The target is the GntR C-terminal domain-containing protein from Bacillaceae.

Target sequence: MLEMFKSIREKLKFYGKEVLKKKIDRLKQTYDEHVLIVEALEKGNTEEVVRNIEEHLQYGRKTLLDP

Starting binder sequence: SISSEEKKVVKEVREILKEAIEKRSSSSSSSSSGSSSSDEKLKSLVALTIIKMLEILEEFEEYEEFEEDSPKMREIIVILLQRLIRIYKRLTQ

Structure prediction before any mutation:
């Protein structure tokens, strides 16, 4: 067990494998949501873009405001 | 490598965000406000999307050692940021 072991060990101690997986899964979900927004932007459909962004913002606000 | 290209795109995004902030701090002295209300909303939403994508990119970089798909996802995010920059410049023109 060598000196590089110490840095990785510290992060695993702090978060734990299960907590890290949950954070990464949440990040992947957020990524998927934003891909949809970018795709709507590329189509140039202003109403579709606004709707997709508003739905994303409402989902995020609902999670924060309404447990 | 990939890190070099990623830093270049992040730099471009930060330049765009600085420009957007400076434009917002200079009050609009023009009367051209009302007719482009949906364009200003779209422009603001594109800028917000750019900010969020940059935050997502930074989070994937933090967790890169723990997620094998992280380098692939970061590469896709860089491509999406380049596309968002292009869209934002079109809306600003």
């Amino acid at each position: 067990m060598l000196e590089m072991f110490k840095s990785i060990r510290e992060k695993l101690k702090f978060y734990g494998k299960e907590v890290l997986k949950k954070k990464i899964d949440r990040l992947k979900q957020t990524y998927d949501e934003h891909v949809l927004i970018v795709e709507a932007l590329e189509k140039g459909n202003t109403e579709e873009v606004v709707r997709n962004i508003e739905e994303h913002l409402q989902y995020g606000r609902k999670t924060l405001l309404d447990p | 490598s990939i890190s070099s290209e990623e830093k270049k795109v992040v730099k471009e995004v930060r330049e765009i965000l600085k420009e957007a902030i400076e434009k917002r701090s200079s009050s609009s002295s023009s009367s051209s406000s009302g007719s482009s209300s949906s364009d200003e909303k779209l422009k603001s939403l594109v800028a917000l999307t750019i900010i969020k994508m940059l935050e997502i990119l930074e989070e994937f970089e933090e967790y890169e050692e723990f997620e094998e798909d992280s380098p692939k996802m970061r590469e896709i995010i860089v491509i999406l940021l380049q596309r968002l920059i292009r869209i934002y410049k079109r809306l600003t023109q």

The complexes described here, and every gain, loss or lack of change reported for them, were computed and not measured.

## Design 1

The edit was lysine 52 to glutamate, in helix 2 of the binder. Predicted binding was unchanged, and the starting design remained the running best. Lys52 had packed against the target's His34. Glu52 kept that contact and added a hydrogen bond to the same histidine, while the binder's Glu67, in the loop after helix 2, no longer packed on the target's Lys28. The edit reversed the charge at this position, yet the score barely responded, which suggests that His34 tolerates either charge beside it.

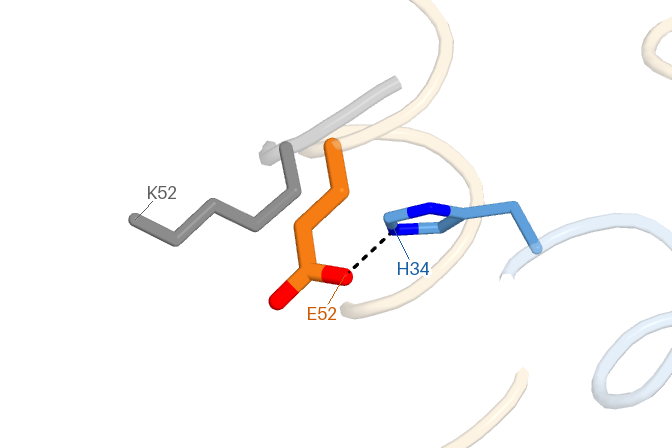
Lysine 52 to glutamate beside the target's His34, with the old side chain in gray, the new one in orange and the target's residue in blue. Dashes in these pictures mark polar contacts in a single prediction; some don't hold up in repeat predictions, and the text doesn't count them.

## Design 2

Phenylalanine 66 to glutamate, near the end of helix 2, left predicted binding about the same as in the starting design, which was kept. Phe66 had packed on two target leucines, Leu12 and Leu20. Glu66 still packed on Leu20 but lost Leu12. Trading an aromatic ring for a charged side chain against leucines would usually be expected to cost something. That it did not suggests this end of the helix contributes little to the predicted binding.

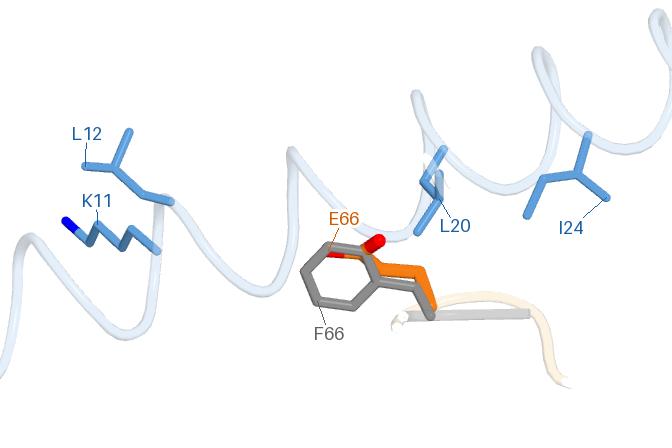
Phenylalanine 66 to glutamate, shown with the target's Lys11, Leu12, Leu20 and Ile24.

## Design 3

Near the start of helix 2, leucine 42 was changed to arginine. By the score, this design and the running best were level, so the starting design was again carried forward. Leu42 had made only marginal contact with the target's Leu41, Thr46 and Val49. Arg42 formed a hydrogen bond to the backbone of the target's Leu41. The new bond brought no predicted gain; one possible reason is that a long, charged side chain gives up about as much contact with water as it recovers from a single bond.

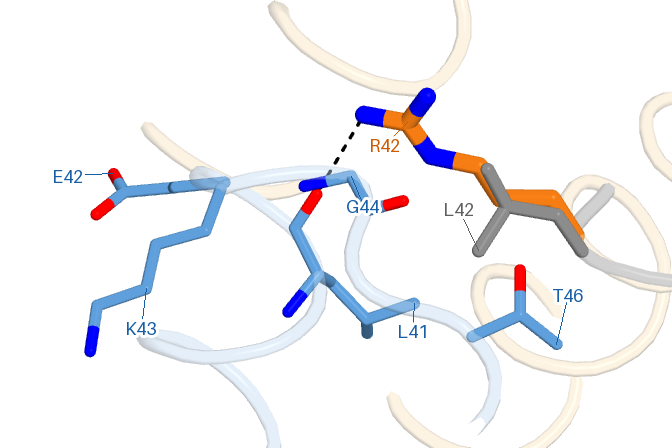
Leucine 42 to arginine, with the old binder laid onto the new pose and the target's Leu41, Glu42, Lys43, Gly44 and Thr46 drawn.

## Design 4

Here the edit was isoleucine 76 to glutamine, in helix 3. The design was superior to the starting design by a large margin in the score, and it became the running best. Both side chains packed on the target's Tyr31, so the direct contact does not account for the size of the gain. Elsewhere, the binder's Leu80 picked up Tyr31 and His34 of the target, and its Leu42 reached the target's Gly44. In exchange, contacts were lost from Leu45 to Ile53, from Ile56 to Leu27 and from Phe60 to Lys28. A polar side chain may suit this spot because tyrosine itself is partly polar, but that is only an inference.

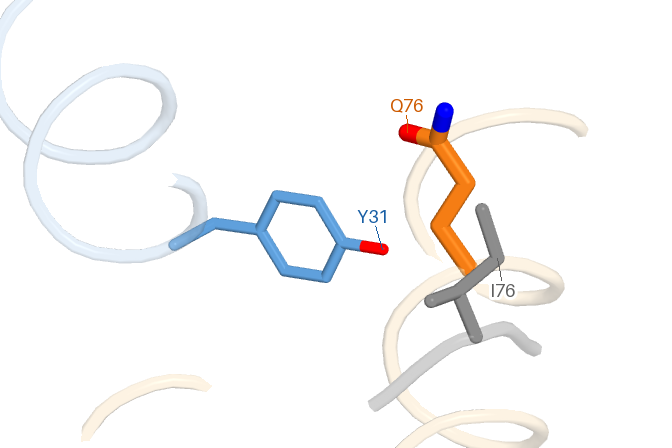
Isoleucine 76 to glutamine beside the target's Tyr31.

## Design 5

Arginine 83 to glutamine, in helix 3, was predicted to weaken binding severely, and design 4 stayed the running best. In that design Arg83 packed on the target's Val38 and formed a salt bridge with the target's Glu42. With Gln83 the model no longer placed the binder with confidence, so no new contacts can be read. Glutamine is similar in polarity but carries no charge, so loss of the pairing with Glu42 is the likeliest reason for the fall.

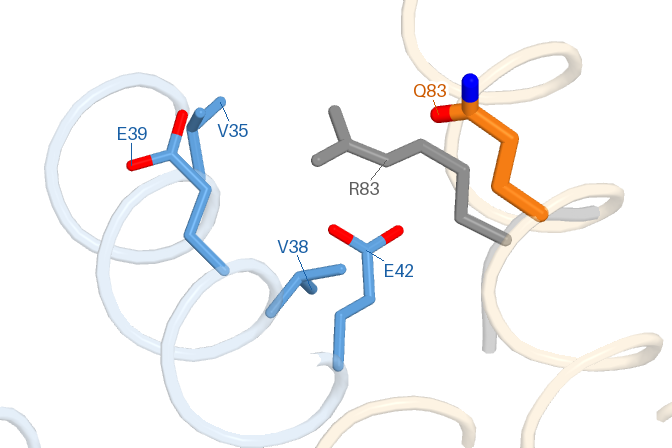
Arginine 83 to glutamine, with the variant laid onto the earlier design's pose and the target's Val35, Val38, Glu39 and Glu42 drawn.

## Design 6

Glutamate 58 to aspartate, in helix 2, shortened an acidic side chain without altering its charge. Predicted binding was unchanged, and design 4 was retained. Neither Glu58 nor Asp58 held a steady contact with the target. The only recorded difference lay elsewhere, where the binder's Thr49 stopped packing on the target's Leu41. A conservative edit at a position that does not touch the target would be expected to matter little, and the score agreed.

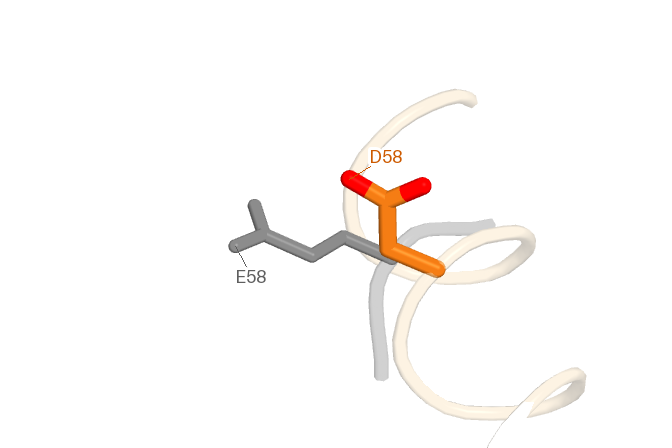
Glutamate 58 to aspartate, with no target residue close enough to be drawn.

## Design 7

Three edits were made together: valine 46 to arginine and tyrosine 63 to glutamate, both in helix 2, and leucine 80 to tryptophan in helix 3. The design was far inferior to the running best by the score, and design 4 was kept. In design 4, Val46 packed on the target's Leu41, Tyr63 on Leu20, Lys23 and Ile24, and Leu80 on Tyr31, His34, Val35 and Val38. The model gave no trustworthy placement for the triple variant. Putting charge at two packed positions and a much bulkier ring at a third may all have contributed, but nothing here separates their effects.

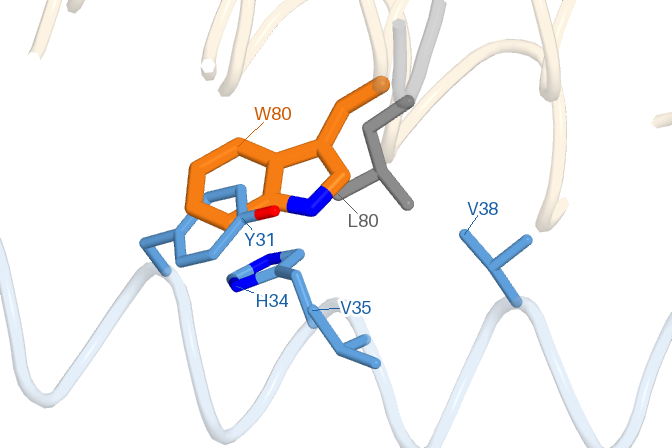
Leucine 80 to tryptophan, with the variant laid onto the earlier design's pose and the target's Tyr31, His34, Val35 and Val38 drawn.

## Design 8

With leucine 45 changed to phenylalanine, in helix 2, predicted binding was reduced, and design 4 remained the running best. Leu45 had packed on the target's Val49; Phe45 packed on Ile53 instead. Several neighbors changed partners too. The binder's Leu42 lost Gly44, and both Val46 and Thr49 lost the target's Leu41. Thr49 gained His34, Ile56 gained Leu27, and Tyr63 gained a hydrogen bond to Lys23. The new contacts did not make up for the old ones in the score, perhaps because the larger aromatic ring was harder to fit among them.

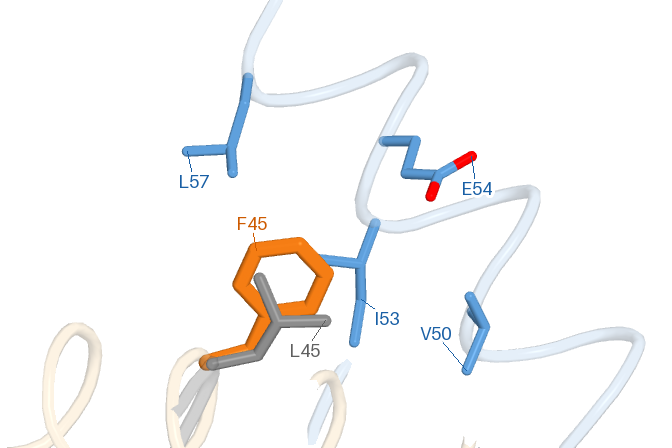
Leucine 45 to phenylalanine, with the old binder laid onto the new pose and the target's Val50, Ile53, Glu54 and Leu57 drawn.

## Design 9

This design combined leucine 42 to isoleucine in helix 2, glutamate 67 to lysine in the following loop, and leucine 80 to isoleucine in helix 3. Together they were predicted to weaken binding, and design 4 was carried forward. The binder shifted on the target. Residue 42 exchanged Gly44 for Val50. Glu67 had packed on Ile24 and paired with Lys28, whereas Lys67 held no steady contact. Residue 80 kept Tyr31 but lost His34, Val35 and Val38. Lysine at 67 would face the like charge of Lys28, a plausible source of trouble, though the three edits cannot be told apart.

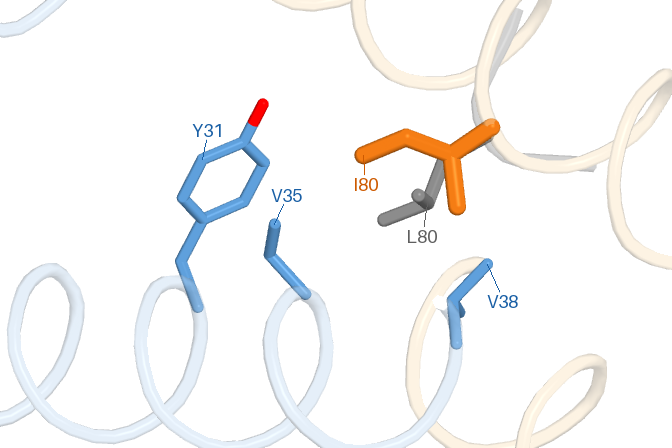
Leucine 80 to isoleucine, with the old binder laid onto the new pose and the target's Tyr31, Val35 and Val38 drawn.

## Design 10

Isoleucine 56 to leucine, in the middle of helix 2, improved predicted binding, and this design replaced design 4 as the running best. Ile56 had packed on the target's Thr30 and His34. Leu56 kept Thr30, gave up His34 and gained Leu27 and Tyr31. Around it, the binder's Phe60 packed on Lys28 and its Ile77 on Tyr31, while Leu80 lost His34. The two side chains are equal in size and greasiness and differ only in shape, so the gain may reflect a better fit against this mostly nonpolar patch.

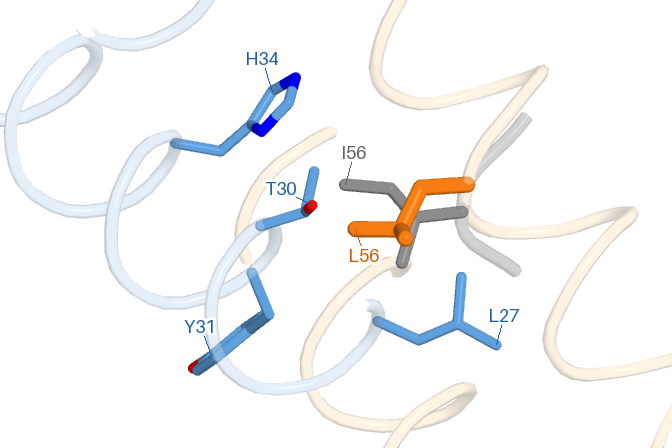
Isoleucine 56 to leucine, with the target's Leu27, Thr30, Tyr31 and His34.

## Design 11

The single edit was glutamate 59 to glutamine, in helix 2. It left the score level with that of design 10, which stayed the running best. Glu59 had formed a salt bridge with the target's Lys23 and packed on Leu27; Gln59 kept only the packing. The binder's Lys52 also gained a contact with His56. Removing the charge evidently cost little in the prediction, which suggests that the salt bridge to Lys23 was worth little here.

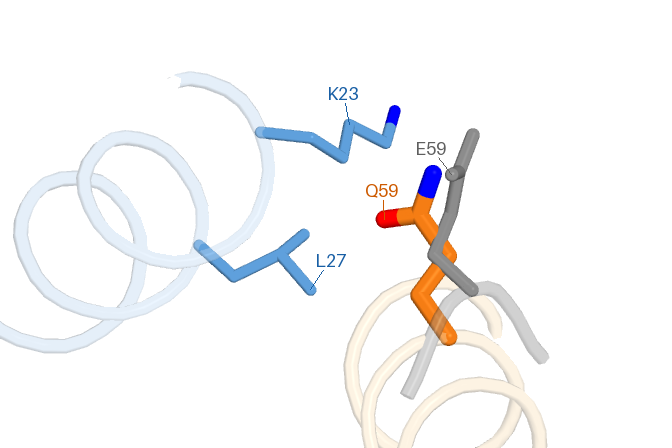
Glutamate 59 to glutamine, with the target's Lys23 and Leu27.

## Design 12

Three edits in helix 2 were combined: lysine 52 to glutamate, methionine 53 to leucine, and glutamate 59 to glutamine. This design was superior to design 10 by the score and became the running best. Residues 52 and 53 packed on the target's His34 both before and after, and residue 59 again gave up its salt bridge with Lys23 while still packing on Leu27. The contacts therefore do not explain the gain. Since the edit at 59 alone had changed nothing in design 10, the improvement probably depends on 52, 53 or the combination. The same edit at 52 had been neutral in the starting design, but methionine 53 to leucine was never tried alone.

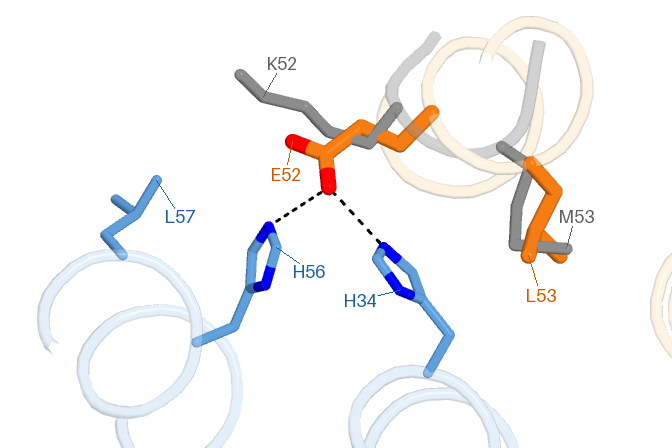
Lysine 52 to glutamate and methionine 53 to leucine, with the target's His34, His56 and Leu57.

## Design 13

Leucine 84 to alanine, isoleucine 87 to valine and leucine 91 to threonine were made together in helix 3. Predicted binding was reduced, and design 12 was kept. Leu84 had packed on the target's Val38, which Ala84 scarcely reached. Val87 held the same partners as Ile87, Leu41 and Glu42, and residue 91 had no steady contact in either version. The shorter side chain at 84 is the clearest change at the interface, but this design alone cannot assign the loss to it.

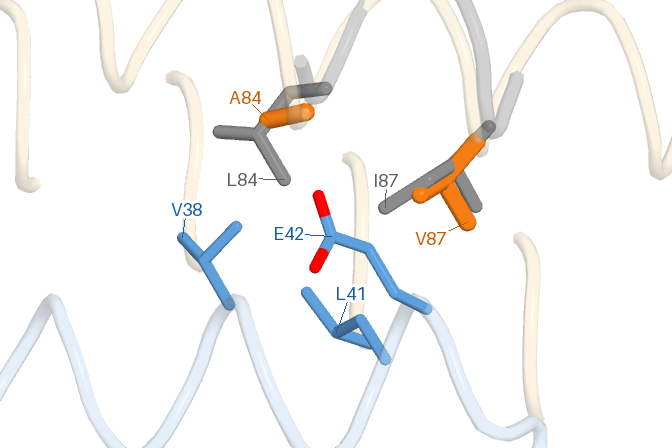
Isoleucine 87 to valine and leucine 84 to alanine, with the target's Val38, Leu41 and Glu42.

## Design 14

The edits were leucine 45 to lysine and phenylalanine 60 to glutamate in helix 2, with leucine 84 to valine in helix 3. Binding was predicted to be far weaker, so design 12 remained the running best. Residue 45 moved from Val49 to Ile53. Phe60 had packed on the target's Leu27 and Lys28, but Glu60 had only a faint contact with Leu27. Val84 still packed on Val38. Nearby, the binder lost contacts from Lys41 to Thr46, Leu42 to Gly44 and Gln59 to Leu27, and gained one from Met73 to Leu27. Charges placed against nonpolar residues probably hurt, though the shares of 45 and 60 are unknown.

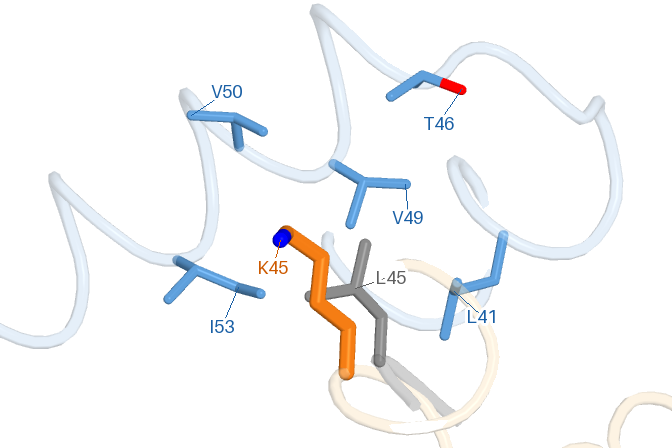
Leucine 45 to lysine, with the target's Leu41, Thr46, Val49, Val50 and Ile53.

## Design 15

Isoleucine 87 to valine, in helix 3, was made by itself. Predicted binding was unchanged, and design 12 was retained. Both side chains packed on the target's Leu41 and Glu42. The binder's Leu42 also gained Thr46, and its Arg83 gained packing on Glu42. Losing one carbon from a nonpolar side chain seems to be tolerated here. It follows that the drop in design 13 probably came from the edits at 84 or 91, or from the combination.

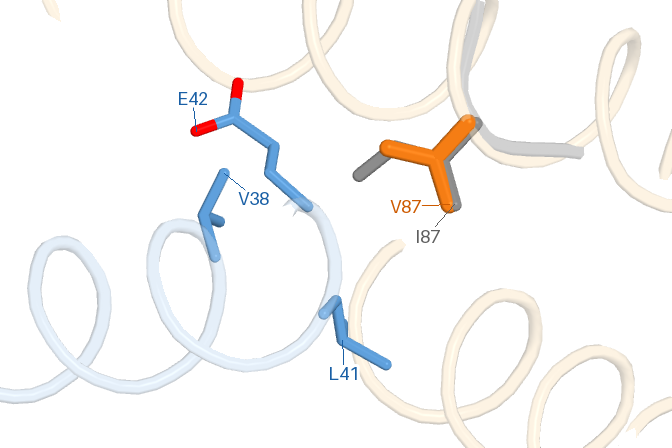
Isoleucine 87 to valine, with the target's Val38, Leu41 and Glu42.

## Design 16

Leucine 80 to alanine, in helix 3, was predicted to weaken binding, and design 12 was still the running best. Leu80 had packed on four target residues: Tyr31, His34, Val35 and Val38. Ala80 held no steady contact with any of them. Alanine is probably too small to fill the space that leucine occupied, and here the lost contacts and the lower score point the same way.

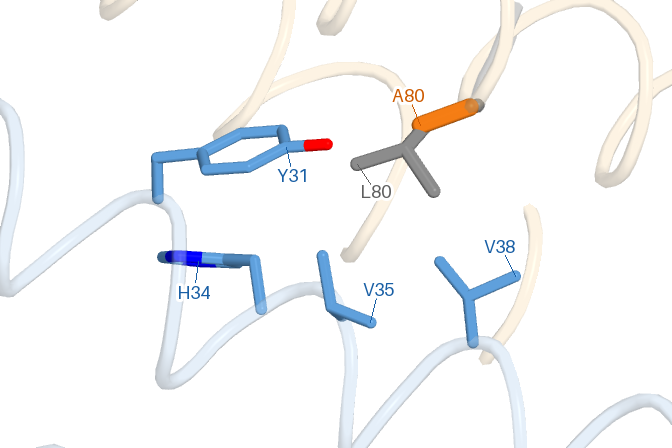
Leucine 80 to alanine, with the target's Tyr31, His34, Val35 and Val38.

## Overall best

Design 12 was the best overall, and its predicted binding was far better than that of the starting design. It carries glutamate 52, leucine 53, leucine 56, glutamine 59 and glutamine 76.

Final binder sequence: SISSEEKKVVKEVREILKEAIEKRSSSSSSSSSGSSSSDEKLKSLVALTIIELLELLEQFEEYEEFEEDSPKMREQIVILLQRLIRIYKRLTQ

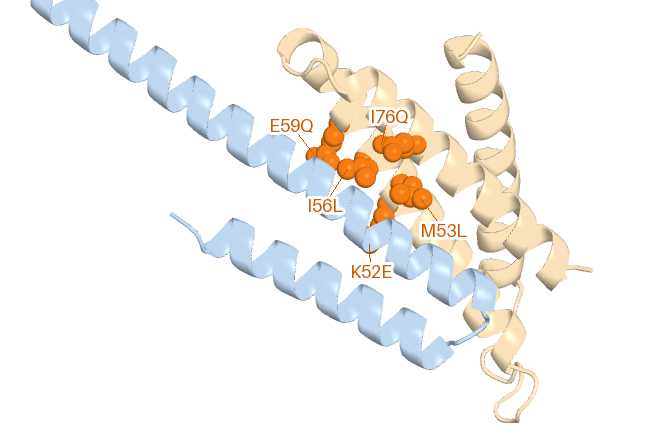
The whole final complex, with the target in pale blue, the binder in pale orange and the side chains that differ from the start as orange spheres.

## What this target wants from a binder

The predictions favor two binder helices that set nonpolar side chains against the target's Leu27, Tyr31, Val35, Val38, Leu41 and Val49, with a few charges placed at the edges.

In helix 3, position 80 needs leucine: alanine alone was worse, and isoleucine and tryptophan each appeared in combinations that lost. Position 83 needs the positive charge of arginine opposite Glu42, since neutral glutamine was far worse. Position 76 favors glutamine over isoleucine, the largest single gain, though the contacts do not show why. Position 87 accepts isoleucine or valine. Leucine at 84 looks worth keeping, but its replacements were tested only alongside other edits.

In helix 2, leucine is favored over isoleucine at 56 and over phenylalanine at 45. Glutamate 52 and leucine 53 belong to the best design, with their separate contributions unresolved. Position 59 works with glutamate or glutamine, and 58 accepts either acid. Positions 42 and 66 tolerated a charged side chain in the starting design, so they may be freer places to adjust other properties.

What to avoid, on these predictions, is a shortened or bulky side chain at 80 and a lost charge at 83. Charged replacements at 45, 46, 60 and 63, and a reversed charge at 67 near Lys28, also look risky, but they appeared only in losing combinations, so the blame cannot be divided among them.